Student: What is the target, and where does the binder sit?

Tutor: It is peptide deformylase from Katanobacteria. A 93-residue helical minibinder covers a site combining strands, helices, a proline-rich loop and the C-terminal tail. All structures and changes in binding here are predictions, not measurements.

Student: The target sequence is: MVKKIVTYPNPILALTSQKIDFAKAGSIARLKTLVADMAETINLVKDPPAAGLSAIQIGETVRVLIARDFVYDKDTANAVAVKSYLLVNPKYISLSKEQVADWEGCLSFPNQYGKVLRHKKIKIKYQDDQGAEQRLAASGFLARVIQHELDHLDGITFNTKAIGKLIKGEELDTKLKIAD

The starting binder, our first reference, is: MSRLERSLKSFQEQVEEDAEALKKGNYDGQSTMRIRPARMARKVKKLMLKNDPSEEIIKEVKELKKKLYKYGFPFAGDTLLEALKEVEKRRSQ

This is the structural model for those sequences.
Amino acid sequence: MVKKIVTYPNPILALTSQKIDFAKAGSIARLKTLVADMAETINLVKDPPAAGLSAIQIGETVRVLIARDFVYDKDTANAVAVKSYLLVNPKYISLSKEQVADWEGCLSFPNQYGKVLRHKKIKIKYQDDQGAEQRLAASGFLARVIQHELDHLDGITFNTKAIGKLIKGEELDTKLKIAD
Amino acid sequence: MSRLERSLKSFQEQVEEDAEALKKGNYDGQSTMRIRPARMARKVKKLMLKNDPSEEIIKEVKELKKKLYKYGFPFAGDTLLEALKEVEKRRSQ
């Protein structure tokens, strides 16, 4: 089911999300429904496609996030390969010392953008939709998306980490020298 | 020149600058690189859907879409692809 995106300043966004307990009866079935809802919701976002979503952004206070990386498939000139990651109960293993500032947007902050300092490389552990342990090393764009979404699970929204205040898309266009 | 033609020409020039900067390592962040082409593609799409573009413009947009994928700007490429699909749908009705 497509869900409504929770927008700032809704107080739900400040809540700390709870771990999914795979030993509890029915947890896998409830997670399956949640993942379907998150996937249907994120897939409606176009121009550009959304790069991530945390469960709390659809009102579910559980530690589940979707992150996406976009890979060009040169063999199909009309296609972009999307590699999707479902992270359940994610936790950092390591964070690089090097950090990079770059622009971020968020579905919970319509038409608002901020420059945010993130770790260039991360290693995380997480569980898949069956509760099996997984590890992921990420860098660059994917690392930024995962850090943004993981912050949501801790009740942290990107505006609190932005360098300066958030700006609207029209002002961002000026800063990016986009001709009118 | 129409607003669509001006915007498309500006986008064509900007994408070449961004691709060259990426090759030289002068681009300061992957999100900035993806954000600018994506926002320019949205402007071109809006104008295409408002103005029913000529066959010449459609051909140029198809070529630009291919370049965007080749240069590593997939969000912008997808935006132009959606614009082309909608124009084609309207013409087949």
């Amino acid at each position: 089911m497509v869900k409504k995106i929770v927008t700032y300043p809704n107080p739900i966004l400040a809540l700390t999300s709870q771990k999914i307990d795979f030993a509890k009866a029915g947890s896998i079935a409830r997670l399956k429904t949640l993942v379907a809802d998150m996937a249907e919701t994120i897939n409606l976002v176009k121009d550009p496609p959304a790069a991530g979503l945390s469960a709390i952004q659809i009102g579910e206070t559980v530690r589940v996030l979707i992150a996406r990386d976009f890979v060009y498939d040169k063999d199909t000139a009309n296609a972009v390969a999307v590699k999707s990651y479902l992270l359940v109960n994610p936790k950092y293993i390591s964070l690089s010392k090097e950090q990079v500032a770059d622009w971020e947007g968020c579905l919970s902050f319509p038409n608002q953008y901020g420059k945010v300092l993130r770790h260039k490389k991360i290693k995380i552990k997480y569980q898949d939709d069956q509760g099996a342990e997984q590890r992921l090393a990420a860098s660059g764009f994917l690392a930024r998306v995962i850090q943004h979404e993981l912050d949501h699970l801790d009740g942290i929204t990107f505006n609190t980490k932005a360098i300066g205040k958030l700006i609207k898309g029209e002002e961002l266009d000026t800063k990016l020298k986009i001709a009118d | 020149m129409s607003r669509l033609e001006r915007s498309l020409k500006s986008f064509q020039e900007q994408v070449e600058e961004d691709a060259e900067a990426l090759k030289k390592g002068n681009y300061d962040g992957q999100s900035t690189m993806r954000i600018r082409p994506a926002r320019m593609a949205r402007k071109v799409k809006k104008l295409m859907l408002k103005n029913d573009p000529s066959e010449e413009i459609i051909k140029e947009v198809k070529e630009l879409k291919k370049k965007l994928y080749k240069y590593g700007f997939p969000f912008a490429g997808d935006t132009l692809l959606e614009a082309l699909k909608e124009v084609e749908k309207r013409r087949s009705q």

Binder Thr32 hydrogen-bonds to target Asp102 and touches Trp103 and Leu176. Is tryptophan in its place likely to strengthen binding?

Tutor: No, it is predicted to be neutral, so the reference stays. Tryptophan loses the Asp102 bonds but keeps the Leu176 contact, which may matter more.

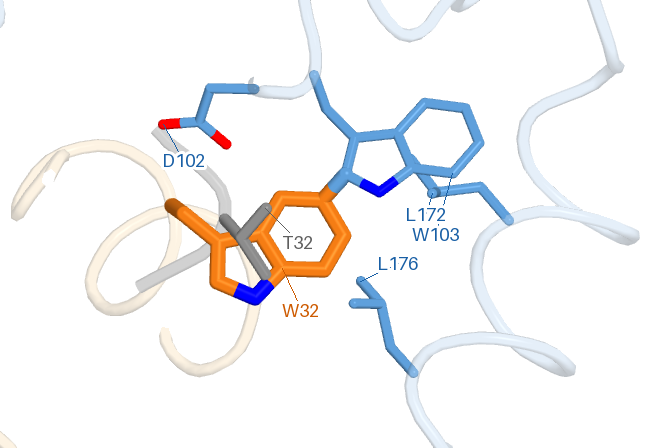
Tryptophan (orange) in place of binder Thr32 (gray), with target Asp102, Trp103 and Leu176 (blue). Each close-up shows one of several predicted models, with close polar atoms joined by dashes; the description keeps to bonds found in a majority of the models.

Student: Binder Lys70 grazes target Tyr72, and Phe75 rests against target Pro49 and Phe70. Do isoleucine in place of Lys70 and lysine in place of Phe75 weaken binding?

Tutor: No, predicted binding strengthens, making this the reference. The binder shifts, Ile70 forms a backbone hydrogen bond with target Ala79, and Lys75 bonds to the backbone of target Ile42 and Val45. Either mutation could be responsible.

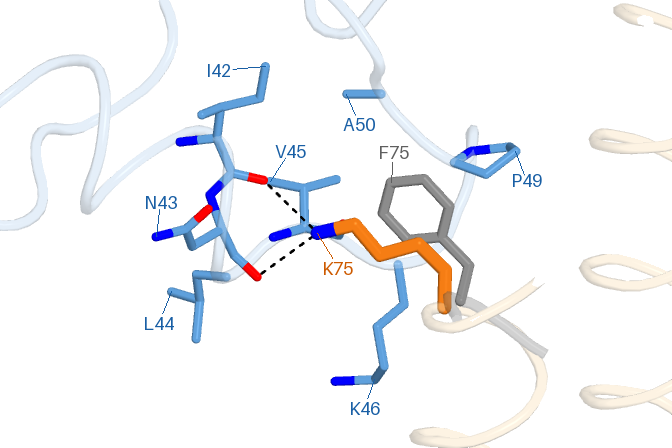
Lysine in place of Phe75 near target Ile42, Val45 and Pro49, with the old binder overlaid on the new pose.

Student: Binder Arg42 forms a salt bridge with target Asp47. How would you describe the impact of lysine in its place?

Tutor: Positive, by prediction, and it becomes the reference. The bridge persists and binder Ile35 gains contact with target Pro49; perhaps the smaller cation fits more easily.

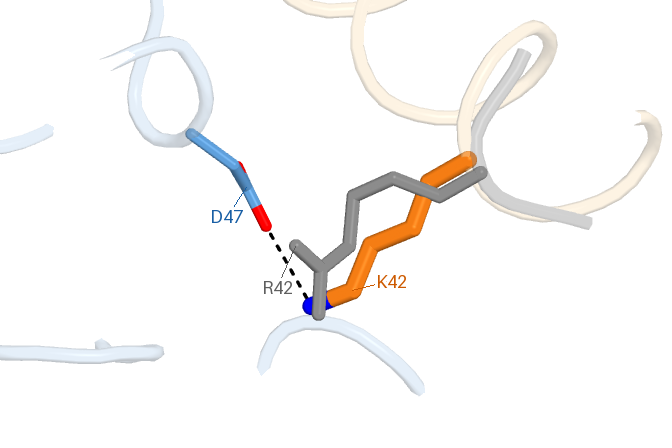
Lysine in place of Arg42, beside target Asp47.

Student: Binder Lys43 contacts target Ala179 and Asp180, Tyr71 brushes target Asn78 and Val80, and Lys75 bonds to the target's backbone. Are leucines in place of Lys43 and Tyr71, with tryptophan in place of Lys75, likely to strengthen binding?

Tutor: Yes, that is the prediction, and all three carry forward. Leu43 meets target Ile178 and Ala179, Trp75 lies against target Pro48 and Pro49, and Leu71 stays peripheral. Covering these nonpolar patches plausibly helps.

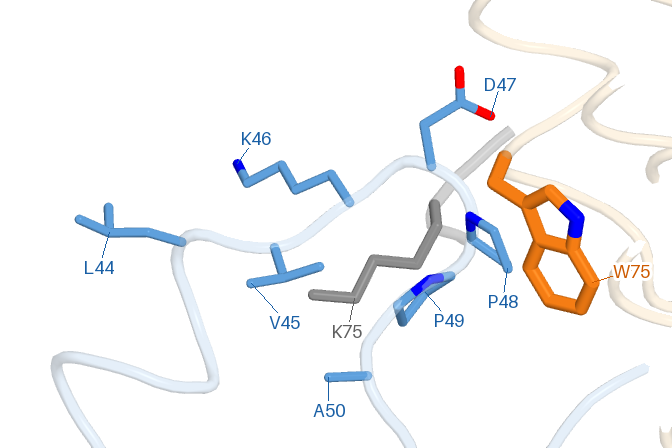
Tryptophan in place of Lys75, with target Pro48 and Pro49.

Student: Does phenylalanine in place of Trp75, on those prolines, weaken binding?

Tutor: Yes, predicted binding falls sharply. Phenylalanine reaches target Pro49 and Phe70 but misses Pro48, suggesting that spanning both prolines takes the broader ring.

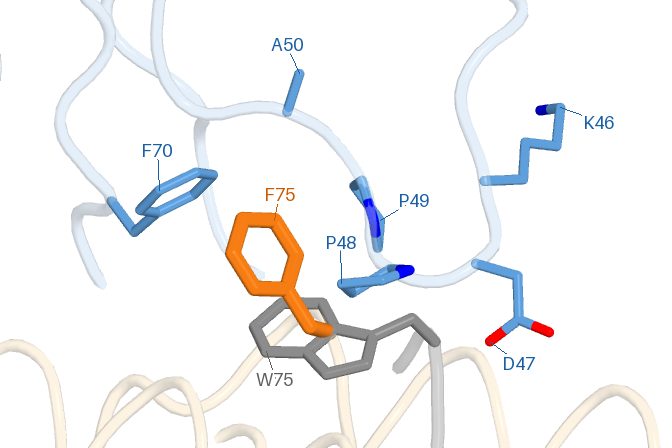
Phenylalanine in place of Trp75, with target Pro48, Pro49 and Phe70.

Student: The reference still has Leu43 on the target's tail and Trp75 on its prolines. What is the impact of lysine in place of each?

Tutor: Strongly negative, as computed. Lys43 touches target Asp180 instead of Ile178 and Ala179, while Lys75 regains backbone bonds but loses target Pro48. Polar contacts apparently cannot replace the nonpolar packing.

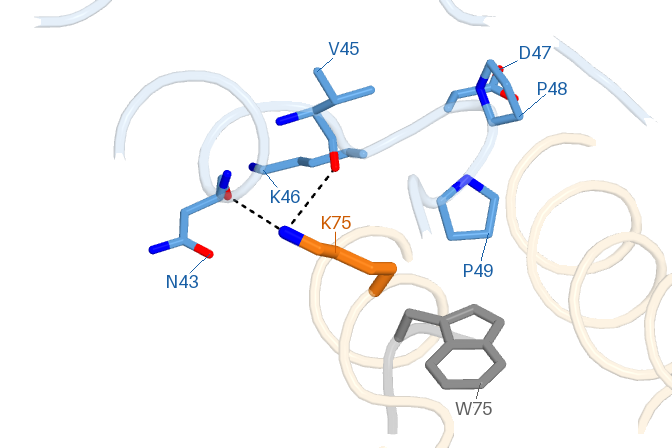
Lysine in place of Trp75, with target Asn43, Val45, Pro48 and Pro49.

Student: Binder Gln30 hydrogen-bonds to target Asp102 and Phe141. Is tryptophan in its place likely to strengthen binding?

Tutor: No, predicted binding is about the same, so Gln30 stays. Tryptophan keeps the backbone bond to Asp102 and touches target Phe70 and Phe141, perhaps offsetting the lost Phe141 bond.

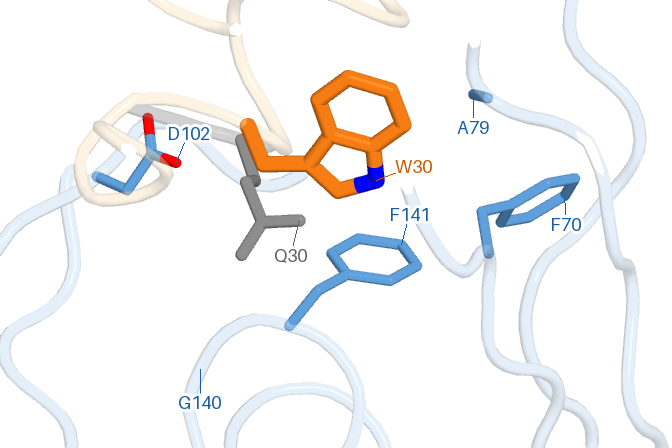
Tryptophan in place of Gln30, with target Phe70, Asp102 and Phe141.

Student: Binder Ser31 bonds to target Asp102 and Trp103, and Arg36 lies along target Leu176 and Ile178. Do histidine in place of Ser31 and tryptophan in place of Arg36 weaken binding?

Tutor: Yes, a large loss is predicted. No reliable pose emerges, so crowding at the small serine's position is only a guess.

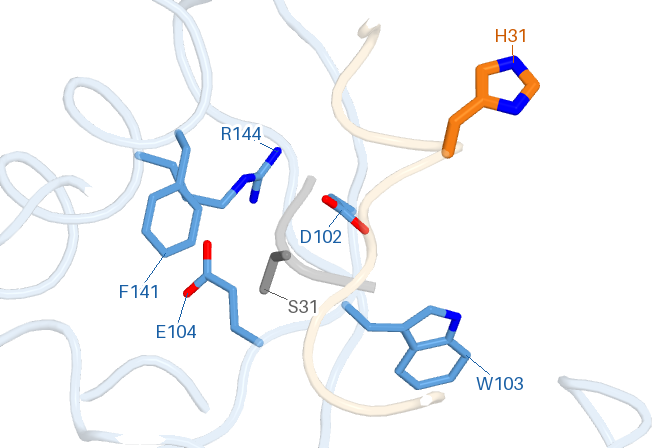
Histidine in place of Ser31, overlaid on the reference pose near target Asp102, Trp103 and Phe141.

Student: Binder Thr32 still contacts target Asp102 and Leu176. How would you describe the impact of serine in its place?

Tutor: Very negative, the predictions say. Serine keeps the Asp102 bonds but, lacking threonine's methyl group, loses Leu176. Since tryptophan keeps that contact and is tolerated, nonpolar packing seems important here.

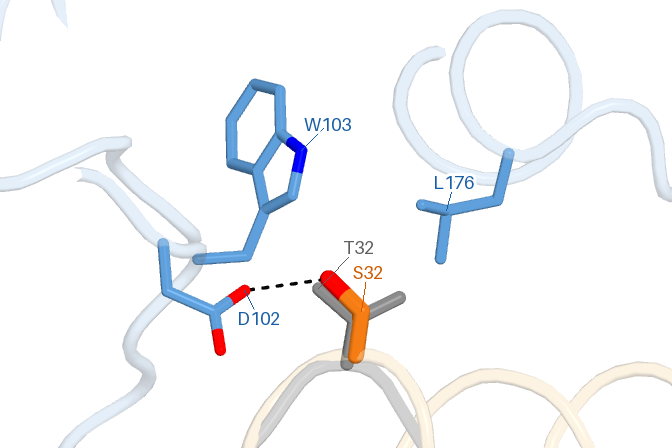
Serine in place of Thr32, with target Asp102 and Leu176.

Student: Binder Arg34 bonds to target Pro49's backbone and touches Phe70 and Phe141; binder Tyr69 has no lasting contact. Are phenylalanine in place of Arg34 and methionine in place of Tyr69 likely to strengthen binding?

Tutor: No, they are expected to weaken it. Phe34 keeps both aromatic neighbors, but its ring cannot supply that hydrogen bond, a possible cause. Met69 makes no stable contact, though it could contribute indirectly.

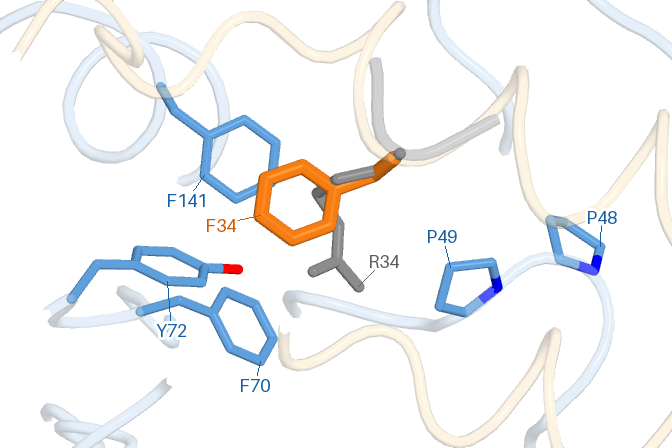
Phenylalanine in place of Arg34, with target Pro49, Phe70 and Phe141.

Student: Binder Asp28 touches target Val100 and pairs with Lys120. Does phenylalanine in its place weaken binding?

Tutor: Yes, in the model it does. Both contacts vanish, suggesting that this loop position suits a small polar residue better.

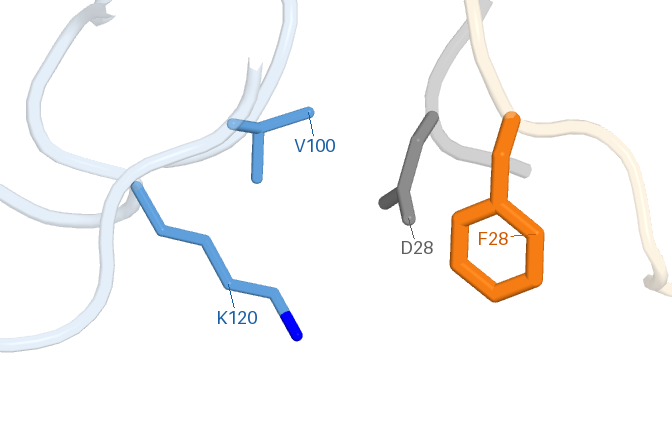
Phenylalanine in place of Asp28, with target Val100 and Lys120.

Student: Binder Ile35 sits against target Trp103 and Tyr113, Arg36 against target Leu176 and Ile178, and Gly72 skims target Val80. What is the impact of methionine, tyrosine and serine in their respective places?

Tutor: Heavily negative, by prediction. Met35 and Tyr36 keep those partners and Ser72 stays marginal, but the binder shifts and Asp28 and Gln30 lose contacts. Altered side-chain shapes may unseat the helix.

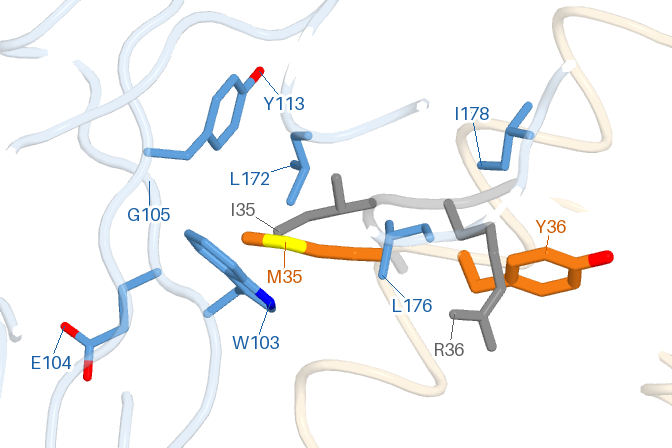
Methionine and tyrosine in place of Ile35 and Arg36, with target Trp103, Tyr113, Leu176 and Ile178.

Student: Binder Ala38 touches target Asp47. Is leucine in its place likely to strengthen binding?

Tutor: No, modelled binding weakens. Leucine contacts target Pro49, and binder Arg34 loses its bond there, possibly through crowding.

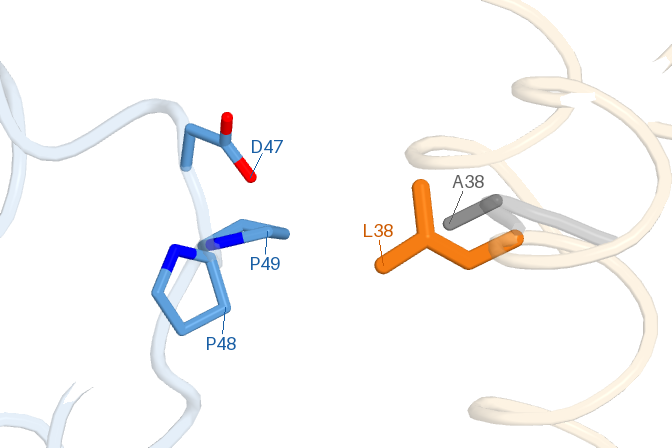
Leucine in place of Ala38, with target Asp47 and Pro49.

Student: Binder Arg36 leans on target Leu176 and Ile178, while Ile70 just reaches target Tyr72. Do glycine in place of Arg36 and lysine in place of Ile70 weaken binding?

Tutor: Yes, predicted binding drops steeply, with no dependable pose. Glycine removes packing and may destabilize the helix, but the two effects cannot be separated.

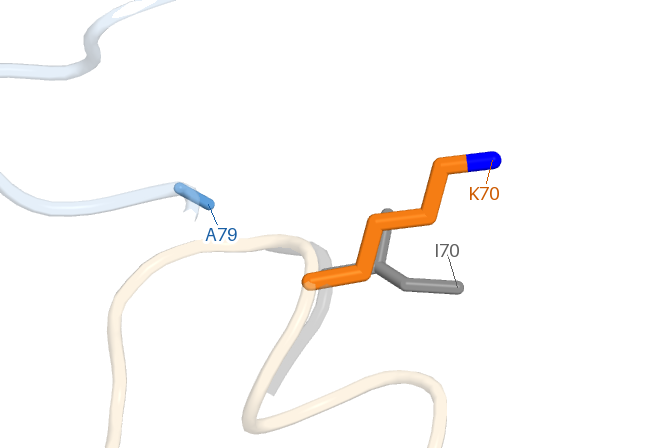
Lysine in place of Ile70, overlaid on the reference pose near target Ala79.

Student: Binder Lys45 has no persistent target contact. How would you describe the impact of alanine in its place?

Tutor: Positive, as computed, giving a new reference. Alanine has no partner either. Binder Trp75 gains target Asp47 and binder Asp28 loses its salt bridge, but contacts don't clearly explain the gain.

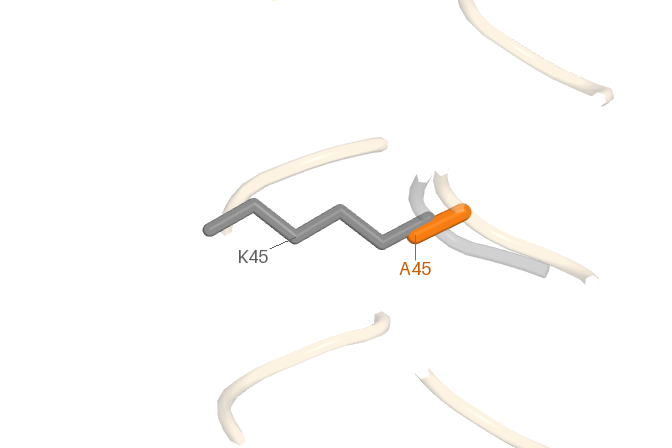
Alanine in place of Lys45, with no target residue close enough to draw.

Student: Binder Ala21 lacks a regular partner, Ala38 touches target Asp47, and Leu71 grazes the target around Ala77. Are lysine, serine and tyrosine in their respective places likely to strengthen binding?

Tutor: Yes, a gain is predicted, and this becomes the reference. Ser38 hydrogen-bonds to target Asp47, while Lys21 stays off the interface and Tyr71 at its edge. A small hydroxyl plausibly suits that carboxylate, although its effect isn't isolated.

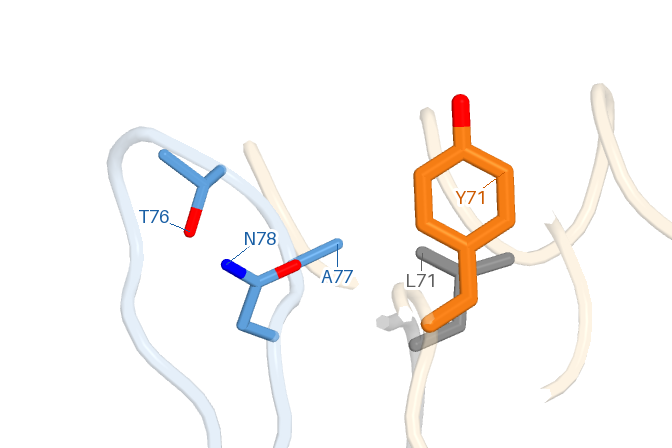
Tyrosine in place of Leu71, with target Thr76, Ala77 and Asn78.

Student: Binder Tyr27 now bonds to target Tyr72, Leu43 covers the target's tail, and Trp75 its prolines. Do histidine, isoleucine and leucine in their respective places weaken binding?

Tutor: Yes, greatly, according to the predictions. The binder shifts, His27 and Ile43 hardly reach the target, and Leu75 retains only target Pro49. Packing lost at all three positions may contribute.

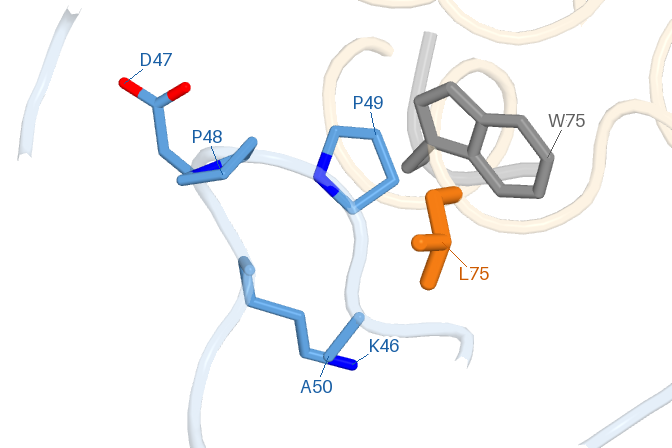
Leucine in place of Trp75, with target Asp47, Pro48 and Pro49.

Student: Which design is best overall?

Tutor: The current reference, predicted to bind far better than the start. It carries Lys21, Ser38, Lys42, Leu43, Ala45, Ile70 and Trp75, with Tyr71 restored. Its sequence is: MSRLERSLKSFQEQVEEDAEKLKKGNYDGQSTMRIRPSRMAKLVAKLMLKNDPSEEIIKEVKELKKKLYIYGFPWAGDTLLEALKEVEKRRSQ

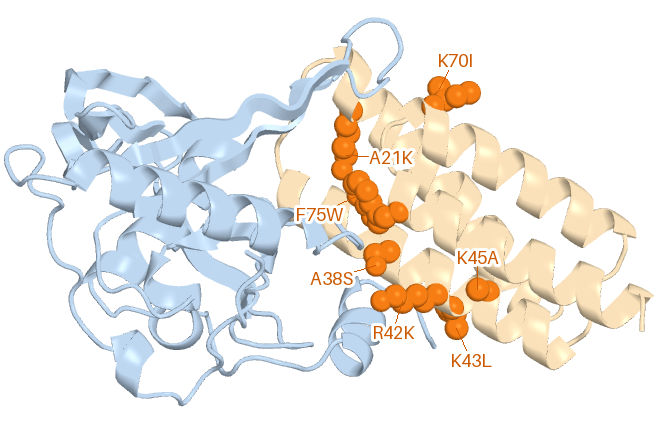
The final complex, with the target pale blue, the binder pale orange and side chains differing from the start as orange spheres.

Student: What does this target want from a binder?

Tutor: The predictions favor a broad aromatic, Trp75, across target Pro48 and Pro49, and a closely fitted second helix. Along that helix, Gln30, Ser31 and Thr32 hydrogen-bond to target Asp102, with Thr32 also providing nonpolar contact with target Leu176. Arg34 donates a bond to target Pro49, while small, polar Ser38 and positive Lys42 engage target Asp47, and Arg39 pairs with target Asp173. Nonpolar Ile35 covers target Trp103 and Tyr113, and Arg36, Met40 and Leu43 lay their carbon chains against target Ile178.

They disfavor smaller residues at binder position 75, serine at 32, leucine at 38 and phenylalanine at 28. Replacing Arg34 or Arg36 also looks risky, though that evidence comes only from combined mutations.